Student: How does a binder cover a site where valines and polar strand residues lie beside helices bearing arginines and a glutamate? The target is a bacterial DUF600 family protein, and the binder is a nanobody.

Target sequence: MTVDEIYLNIGRSIVNAIEDESWSEAKLNIEVVGTGVVSYNGEYTTDNNEVKNISVRNISRDIRNWIRELHDITTEGDSNKWNKAIFNLNAQGKFNMEFIWDQELHDEIVRLSKE

Starting nanobody: QVQLVESGGGLVQPGGSLRLSCAASGFDIDSYSIQYMGWFRQAPGQGLEAVAAIEGDDSDLYYADSVKGRFTISRDNSKNTLYLQMNSLRAEDTAVYYCAAAINIRGYPYERRRYWGQGTLVTVSS

Predicted complex (target, then binder):
């Protein structure tokens, strides 16, 4: 898949996972550990300004494969490392992905090797 | 308090087999959201490699390309134990193998926690 197709699939999965009909913003927090093990959680804001967790059980089971493919595509080459990402989505269907290098997460993995 | 304890490592010849076990304790599936349970390995002088994982329920399995067809991950939920069956072992499979879990702790917002075992050494050598 292309990066754009991956983003659309993630966005659709988040929309389908939200149990409220009236919401304004959603966020999925993503972590990748090692070469490809993925975890995530997220939250959304209702139109009444209540913030709720996205039920991860409602998210498509394919999302981990999409995130692994995204990680492979976007880290190919020399300078685009990331081990965390934030996918932001609003109720109008606008989205963005923020890629993050978390040095503390990286160092946690390195500490295992020194013990 | 979550605890992961690996066993089953050892010395084996190329082409041989080993079965690793990871006994988990200190979590209640109804109280937690498990993101994965899996196996990672680290060879001398190398970074940590993801080997195999059960992601979500038992229908979502991850395998590294280097182990596909040779290794099988499984879980016995009644014993709260994760397994890795390693067949057709090669010298490049020599590493310390770690059991790991990532759990979303209930609350708002979810708090994600990672847990690691102490590791078990697998040596594949003639």
């Amino acid at each position: 898949m292309t990066v754009d197709e991956i983003y659309l699939n993630i966005g659709r999965s988040i929309v389908n996972a939200i149990e409220d009909e009236s919401w304004s913003e959603a966020k999925l927090n993503i972590e990748v550990v090692g070469t490809g093990v993925v975890s995530y959680n997220g939250e959304y804001t209702t139109d009444n300004n209540e913030v709720k967790n996205i039920s991860v059980r409602n998210i498509s089971r394919d999302i981990r494969n999409w995130i692994r493919e995204l990680h492979d595509i976007t880290t190919e080459g020399d300078s685009n490392k990331w081990n965390k990402a934030i996918f932001n989505l609003n109720a109008q269907g606008k989205f963005n992905m923020e890629f993050i290098w978390d040095q503390e997460l990286h160092d946690e993995i390195v500490r295992l090797s020194k013990e | 308090q979550v605890q992961l304890v690996e066993s089953g490592g050892g010395l084996v010849q190329p082409g041989g087999s080993l079965r690793l076990s990871c006994a988990a304790s200190g979590f209640d599936i109804d109280s937690y959201s498990i993101q994965y349970m899996g196996w990672f390995r680290q060879a001398p002088g190398q970074g940590l490699e993801a080997v195999a994982a059960i992601e979500g329920d038992d229908s979502d399995l991850y395998y590294a390309d280097s182990v596909k067809g040779r290794f099988t991950i499984s879980r016995d939920n009644s014993k709260n134990t994760l397994y890795l069956q390693m067949n057709s072992l090669r010298a490049e499979d020599t590493a310390v193998y770690y059991c790991a879990a990532a759990i979303n702790i209930r609350g708002y917002p979810y708090e994600r926690r990672r847990y690691w075992g102490q590791g078990t050494l697998v040596t594949v050598s003639s």

Tutor: It has to match shape, polarity and charge together. All structures here are modelled, and the binding effects are predicted from them rather than measured. Numbering is sequential along each chain, not an antibody scheme.

Initially, the binder's CDR1 lies against target Val37, Ser39 and Tyr40, while CDR2 reaches target Arg61, Arg64 and Arg68. CDR3 spans the strands from target Glu31 to Asn53, and framework residues cover target Val33 and Ile109. Each design changes the binder's baseline, meaning the best sequence so far.

Student: What happens with Asn104Leu and Pro109Gly in CDR3?

Tutor: Predicted binding is reduced. Leu104 trades asparagine's hydrogen bond to the target Tyr40 backbone for packing against target Asn41, to which Gly109 adds a backbone hydrogen bond. However, binder Tyr110 loses its backbone bond to target Asn53, perhaps because glycine loosens the loop. The baseline stays.

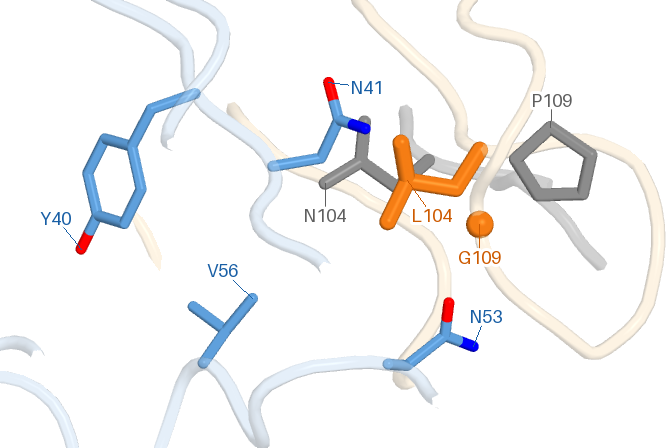
Asn104Leu and Pro109Gly, with old side chains gray, new ones orange, and target Tyr40, Asn41, Asn53 and Val56 blue. In every panel, a dashed line is a polar contact in that particular model; the text goes by what most predictions agree on, which may be fewer bonds.

Student: And Tyr36Phe, Gly56Ala, Asn104Phe and Arg114Ser?

Tutor: That design is predicted to be very damaging, and no reliable complex emerges. Serine cannot reproduce the salt bridges from CDR3's Arg114 to target Glu31 and Glu108, and Phe104 lacks asparagine's polar amide. Either loss could matter, but the changes cannot be separated.

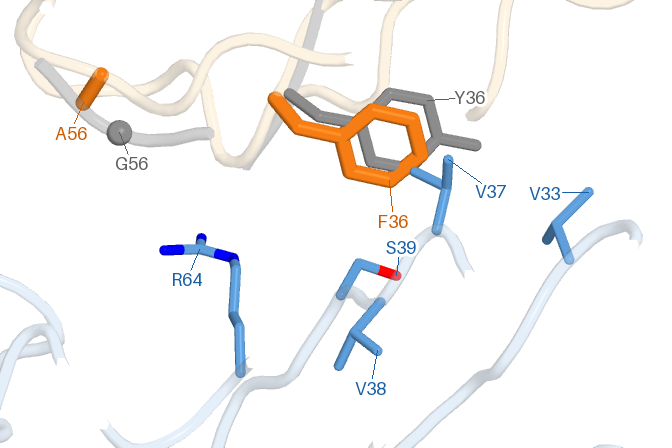
Tyr36Phe and Gly56Ala, laid onto the earlier pose, near target Val37, Ser39 and Arg64.

Student: What about Ile29Trp, Tyr108Ile and Tyr110Asn?

Tutor: They are predicted to weaken binding greatly, leaving the binder's placement uncertain. Ile29 in CDR1 has no lasting target contact, whereas Tyr108 rests against target Val51 and Lys52, and Tyr110 against target Asn41 and Asn53. Smaller side chains probably cover these strands less well than the broad rings.

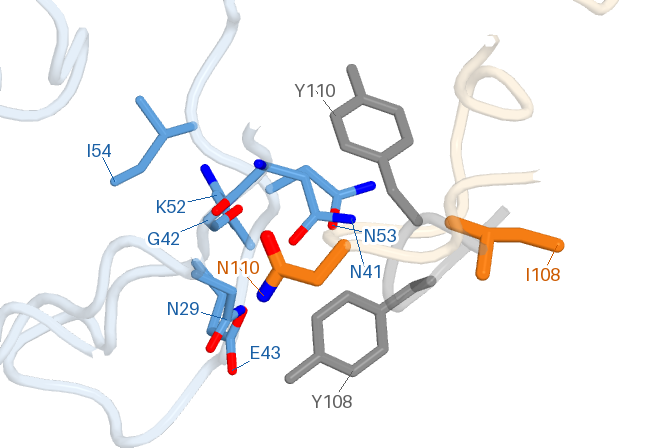
Tyr110Asn and Tyr108Ile, laid onto the earlier pose, near target Asn41, Lys52 and Asn53.

Student: How do Tyr36Phe, Asn104Leu and Arg112Ile fare?

Tutor: They are predicted to be advantageous and become the baseline. Phe36, lacking the hydroxyl, adds target Val33 to its contacts with target Val37 and Ser39. Leu104 gives up the bond to target Tyr40 and meets target Val56. Ile112 sacrifices arginine's hydrogen bonds and its salt bridge to target Glu31, yet lies against target Glu31, Ser39, Tyr40 and Asn41. Nonpolar packing seems to repay the lost polar bonds, though no single change earns the credit: Asn104Leu also appears in an inferior design.

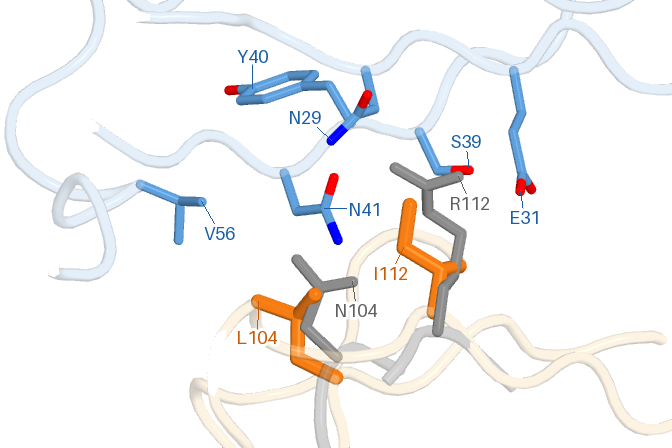
Arg112Ile and Asn104Leu with target Glu31, Ser39, Tyr40, Asn41 and Val56.

Student: What do Ser33Leu and Gly107Pro do?

Tutor: Predicted binding is improved, and both are carried forward. Neither new residue holds a steady target contact, and Gly107's backbone bond to target Asn53 disappears. Elsewhere, binder Gln35 gains a hydrogen bond to target Arg64, and binder Tyr108 settles against target Lys52. Proline may stiffen CDR3 usefully, but the changed residues' own contacts do not explain the gain.

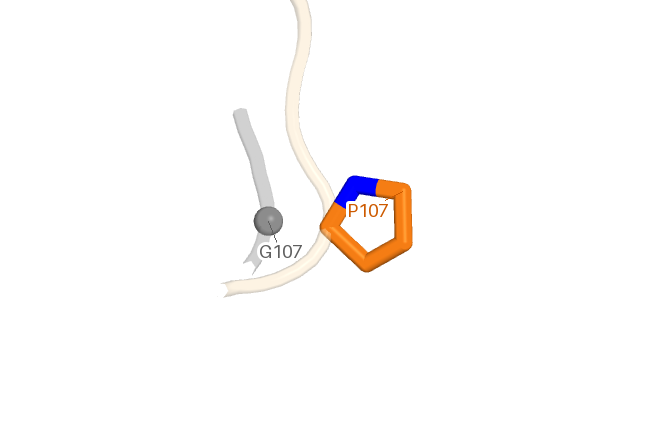
Close-up of Gly107Pro, with no target residue near enough to be drawn.

Student: And Gly56Glu with Leu104Ile?

Tutor: That pair is far inferior by the score. Glu56 in CDR2 forms a salt bridge with target Arg64, which glycine only grazes, but binder Gln35 loses a hydrogen bond to that arginine and its packing against target Tyr40. Ile104, branched nearer the backbone, loses leucine's contact with target Val56. A new charge pair may come at the expense of existing contacts.

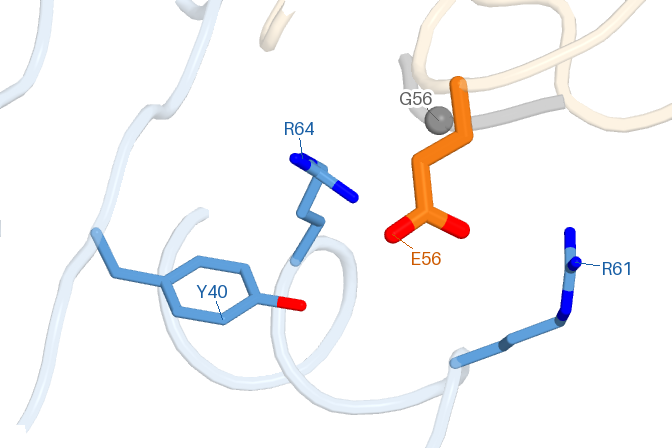
Gly56Glu with target Tyr40, Arg61 and Arg64.

Student: What follows from Ser59Thr, Pro109Val and Arg114Lys?

Tutor: They are predicted to diminish binding sharply, with no dependable arrangement of the chains. In the baseline, Ser59 hydrogen-bonds to target Arg61, and Pro109 only brushes the target. Lysine keeps Arg114's charge but lacks its broad guanidinium group, so it may bridge target Glu31 and Glu108 poorly.

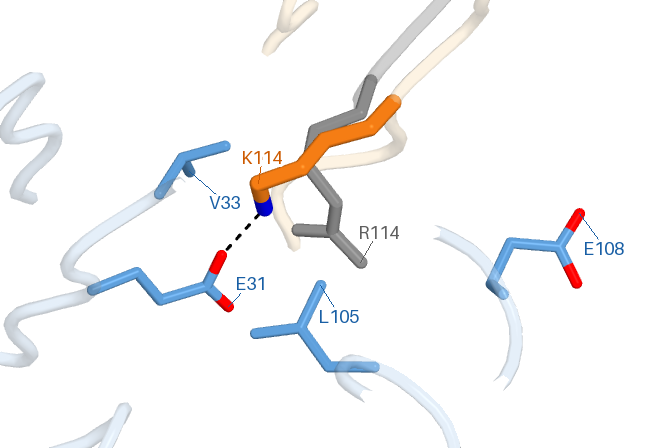
Arg114Lys with target Glu31, Val33, Leu105 and Glu108.

Student: How about Gln35Ile, Ala102His and Tyr110Gly?

Tutor: Predicted binding is greatly reduced, and the new contacts cannot be assigned. Isoleucine lacks the amide of Gln35, a residue that hydrogen-bonds to target Arg64 and the target Tyr40 backbone. Histidine may crowd target Ser39, which Ala102 just reaches, while Gly110 removes the ring lying on target Asn53.

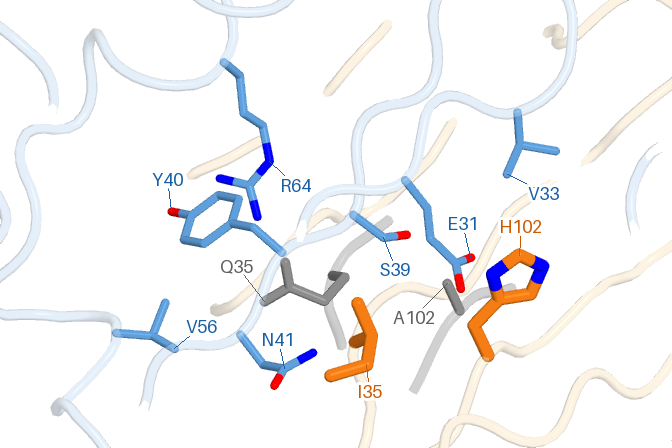
Gln35Ile and Ala102His with target Ser39, Tyr40 and Arg64.

Student: Suppose the changes are Tyr32Phe, Phe36Gln, Ala53Ile and Asp60Trp?

Tutor: The set is predicted to be highly damaging and yields no trustworthy pose. Phe36 and Ala53 both touch target Val37, so a polar glutamine and a bulkier isoleucine may spoil that nonpolar fit. Trp60 also removes the carboxylate that pairs with target Arg61 in the baseline.

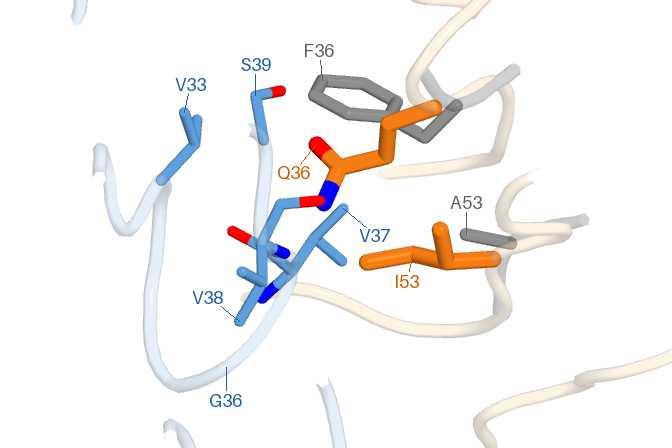
Phe36Gln and Ala53Ile, laid onto the earlier pose, near target Val33, Val37 and Ser39.

Student: What about Tyr110Arg with Arg114Lys?

Tutor: This is predicted to weaken binding severely, and the complex is again unresolved. A flexible cation replaces the ring against target Asn53, and lysine replaces the arginine between target Glu31 and Glu108. Charge alone may be insufficient at binder position 114, although Arg114Lys again has company.

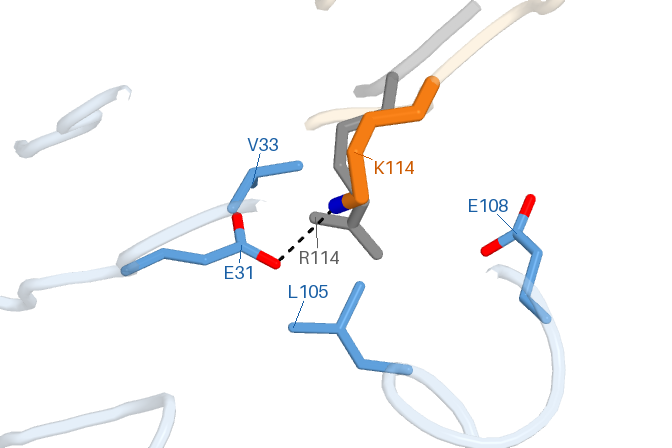
Arg114Lys beside target Glu31, Leu105 and Glu108.

Student: And Phe36Val with Glu55Arg?

Tutor: Predicted binding is reduced steeply, without a credible docked structure. Glu55 in CDR2 pairs with target Arg68, lies against target Arg64 and hydrogen-bonds to the target Val38 backbone. Reversing its charge probably brings repulsion, while Val36 offers less surface than phenylalanine to target Val33 and Val37.

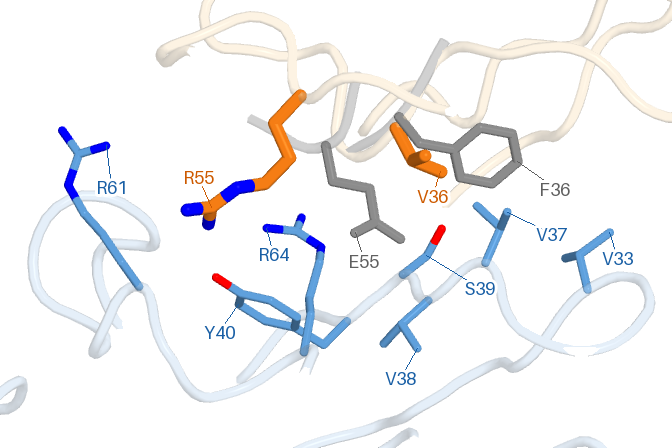
Glu55Arg and Phe36Val, laid onto the earlier pose, near target Val33, Val37, Val38 and Arg64.

Student: How do Tyr32Glu, Tyr110Thr and Glu111Asn compare?

Tutor: They are inferior to the baseline by the score. Glu32 turns packing against target Arg57 into a salt bridge. Thr110 keeps the backbone bond to target Asn41 but loses both bonding and packing with target Asn53, which may outweigh that gain. Binder residue 111 scarcely meets the target in either form.

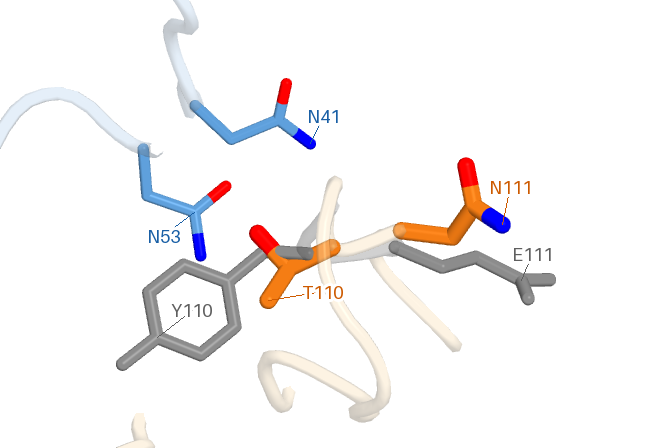
Tyr110Thr and Glu111Asn with target Asn41 and Asn53.

Student: What happens with Tyr62Val and Tyr110Ile?

Tutor: They are predicted to be strongly damaging, and no convincing interface forms. Tyr62 in CDR2 covers target Gly36, Val37 and Arg68, while Tyr110 covers target Asn53. Short, branched side chains remain hydrophobic but probably lack the reach and flat faces of those rings.

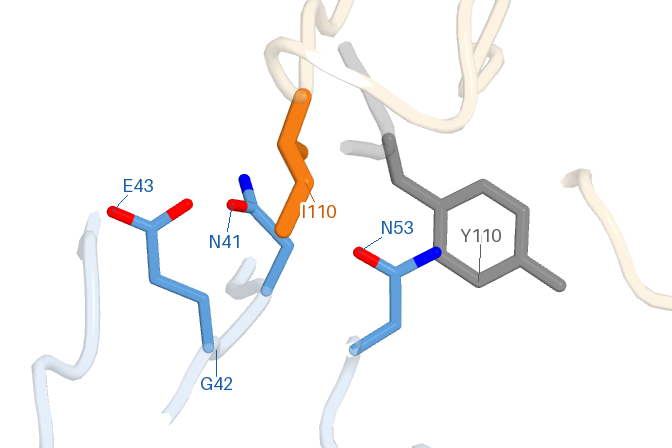
Tyr110Ile with target Asn41, Gly42, Glu43 and Asn53.

Student: And Tyr32Leu, Tyr110Leu, Ile112Asn and Arg114Tyr?

Tutor: The design is far inferior by the score. Leu32 nearly loses target Arg57, and Leu110 shifts from target Asn53 to target Asn29, Tyr40 and Asn41, without its backbone bonds. Asn112 exchanges packing for hydrogen bonds to target Glu31 and Ser39. Tyr114 also hydrogen-bonds to target Glu31, but the salt bridges are gone. These neutral hydrogen bonds apparently cannot repay the combined losses.

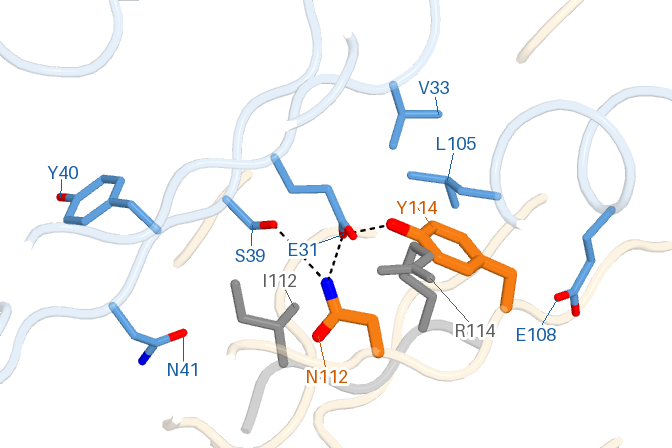
Arg114Tyr and Ile112Asn with target Glu31, Ser39, Leu105 and Glu108.

Student: What of Tyr62Arg, Tyr108Gln, Pro109Tyr and Ile112Leu?

Tutor: They are predicted to diminish binding. Arg62 bonds to the target Thr35 backbone but leaves target Gly36 and Val37 and puts positive charge beside target Arg68. Gln108 loses tyrosine's hold on target Val51 and Lys52, and Tyr109 merely skims target Asn53. Leu112 keeps target Glu31 and Ser39 but loses target Tyr40 and Asn41. Repulsion and thinner packing may both contribute.

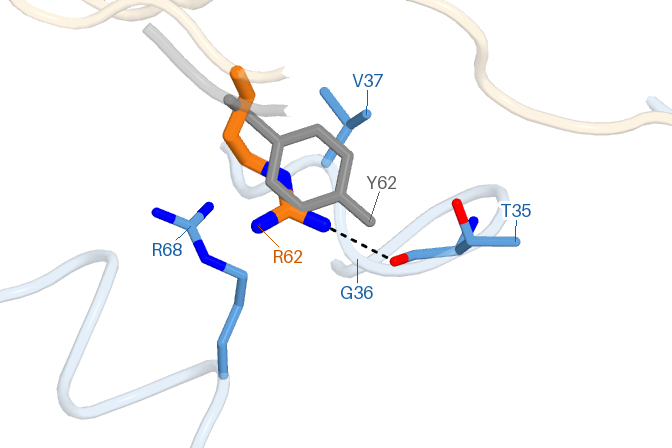
Tyr62Arg with target Thr35, Gly36, Val37 and Arg68.

Student: How about Gln35Asn, Tyr108Asp and Pro109Gly?

Tutor: Predicted binding is much reduced, and the binder cannot be placed reliably. Asn35 keeps the amide but may be too short for glutamine's bonds to target Tyr40 and Arg64. Asp108 removes the ring along target Val51, Lys52 and Asn53, and glycine may slacken the loop.

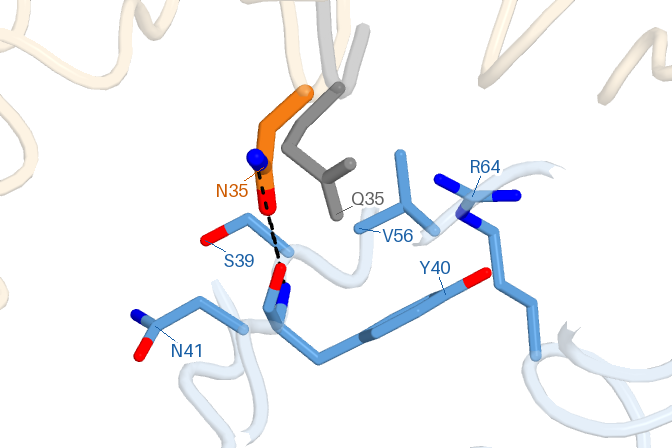
Gln35Asn with target Ser39, Tyr40 and Arg64.

Student: And Gln35Ile, Asp60Gln, Tyr62Trp and Tyr108Gln?

Tutor: Together they are predicted to weaken binding greatly, leaving the geometry in doubt. They remove the amide near target Tyr40, a negative charge facing target Arg61 and the ring against target Lys52. Tryptophan may also fit Tyr62's place beside target Val37 poorly, but its share is unknown.

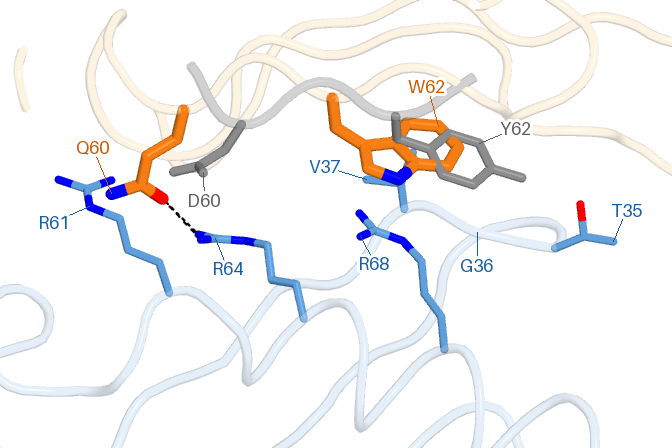
Tyr62Trp and Asp60Gln with target Gly36, Val37, Arg61 and Arg68.

Student: What do Met37Val, Asp58Glu, Ser59Gly and Ile105Val do?

Tutor: They are predicted to strengthen binding and join the baseline. Asp58 has no steady target contact, but the longer Glu58 lies along target Arg61 and forms a salt bridge. That arginine loses its bonds to binder Ser59 and Asp57, while binder Val37 and Val105, like their predecessors, make no lasting contact. In the framework, Phe40 and Ala50 gain packing against target Gly34, with Ala50 adding a backbone hydrogen bond, as Gln42 leaves target Ser113. Glutamate's reach is a plausible contributor, though it is not isolated.

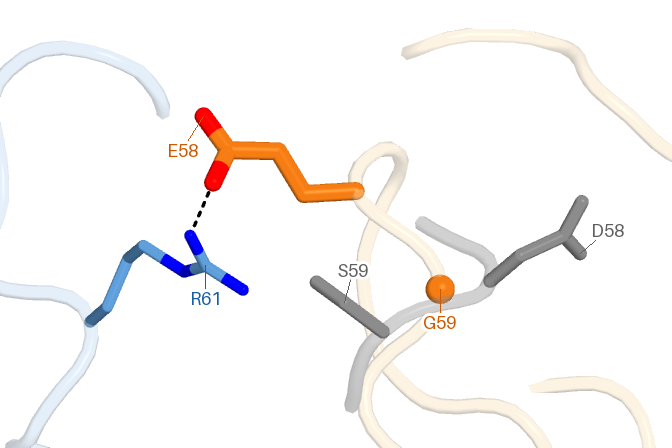
Asp58Glu and Ser59Gly beside target Arg61, with the old binder laid onto the new pose.

Student: Which design is best overall?

Tutor: This latest baseline, which is far superior to the start by the score and has a confidently predicted interface. It carries Ser33Leu, Tyr36Phe, Met37Val, Asp58Glu, Ser59Gly, Asn104Leu, Ile105Val, Gly107Pro and Arg112Ile.

Final nanobody: QVQLVESGGGLVQPGGSLRLSCAASGFDIDSYLIQFVGWFRQAPGQGLEAVAAIEGDEGDLYYADSVKGRFTISRDNSKNTLYLQMNSLRAEDTAVYYCAAAILVRPYPYEIRRYWGQGTLVTVSS

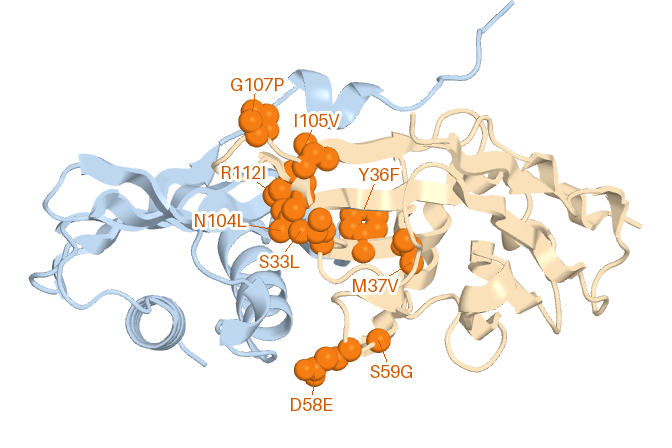
The whole final complex, with the target pale blue, the binder pale orange and side chains that differ from the start as orange spheres.

Student: So what does this target want from a binder?

Tutor: The predictions favor nonpolar cover over the strands: binder Phe36, Phe40, Tyr62 and the small Ala50 and Ala53 around target Val37, with Ile112 across target Ser39 to Asn41. Nearby, Leu104 meets target Val56, and Trp116 covers target Val33 and Ile109. Acidic CDR2 residues suit the arginines, with Glu55 at target Arg68, Asp57 at target Arg57, and Glu58 and Asp60 at target Arg61.

They also favor keeping Gln35 for target Tyr40 and Arg64, Tyr108 and Tyr110 along target Lys52 and Asn53, and Arg114 between target Glu31 and Glu108. Every design replacing one of these is inferior, although grouped changes leave each role an inference. The predictions argue against shrinking the contacting rings, placing positive charge near target Arg68, and adding a salt bridge at the cost of neighboring packing and hydrogen bonds.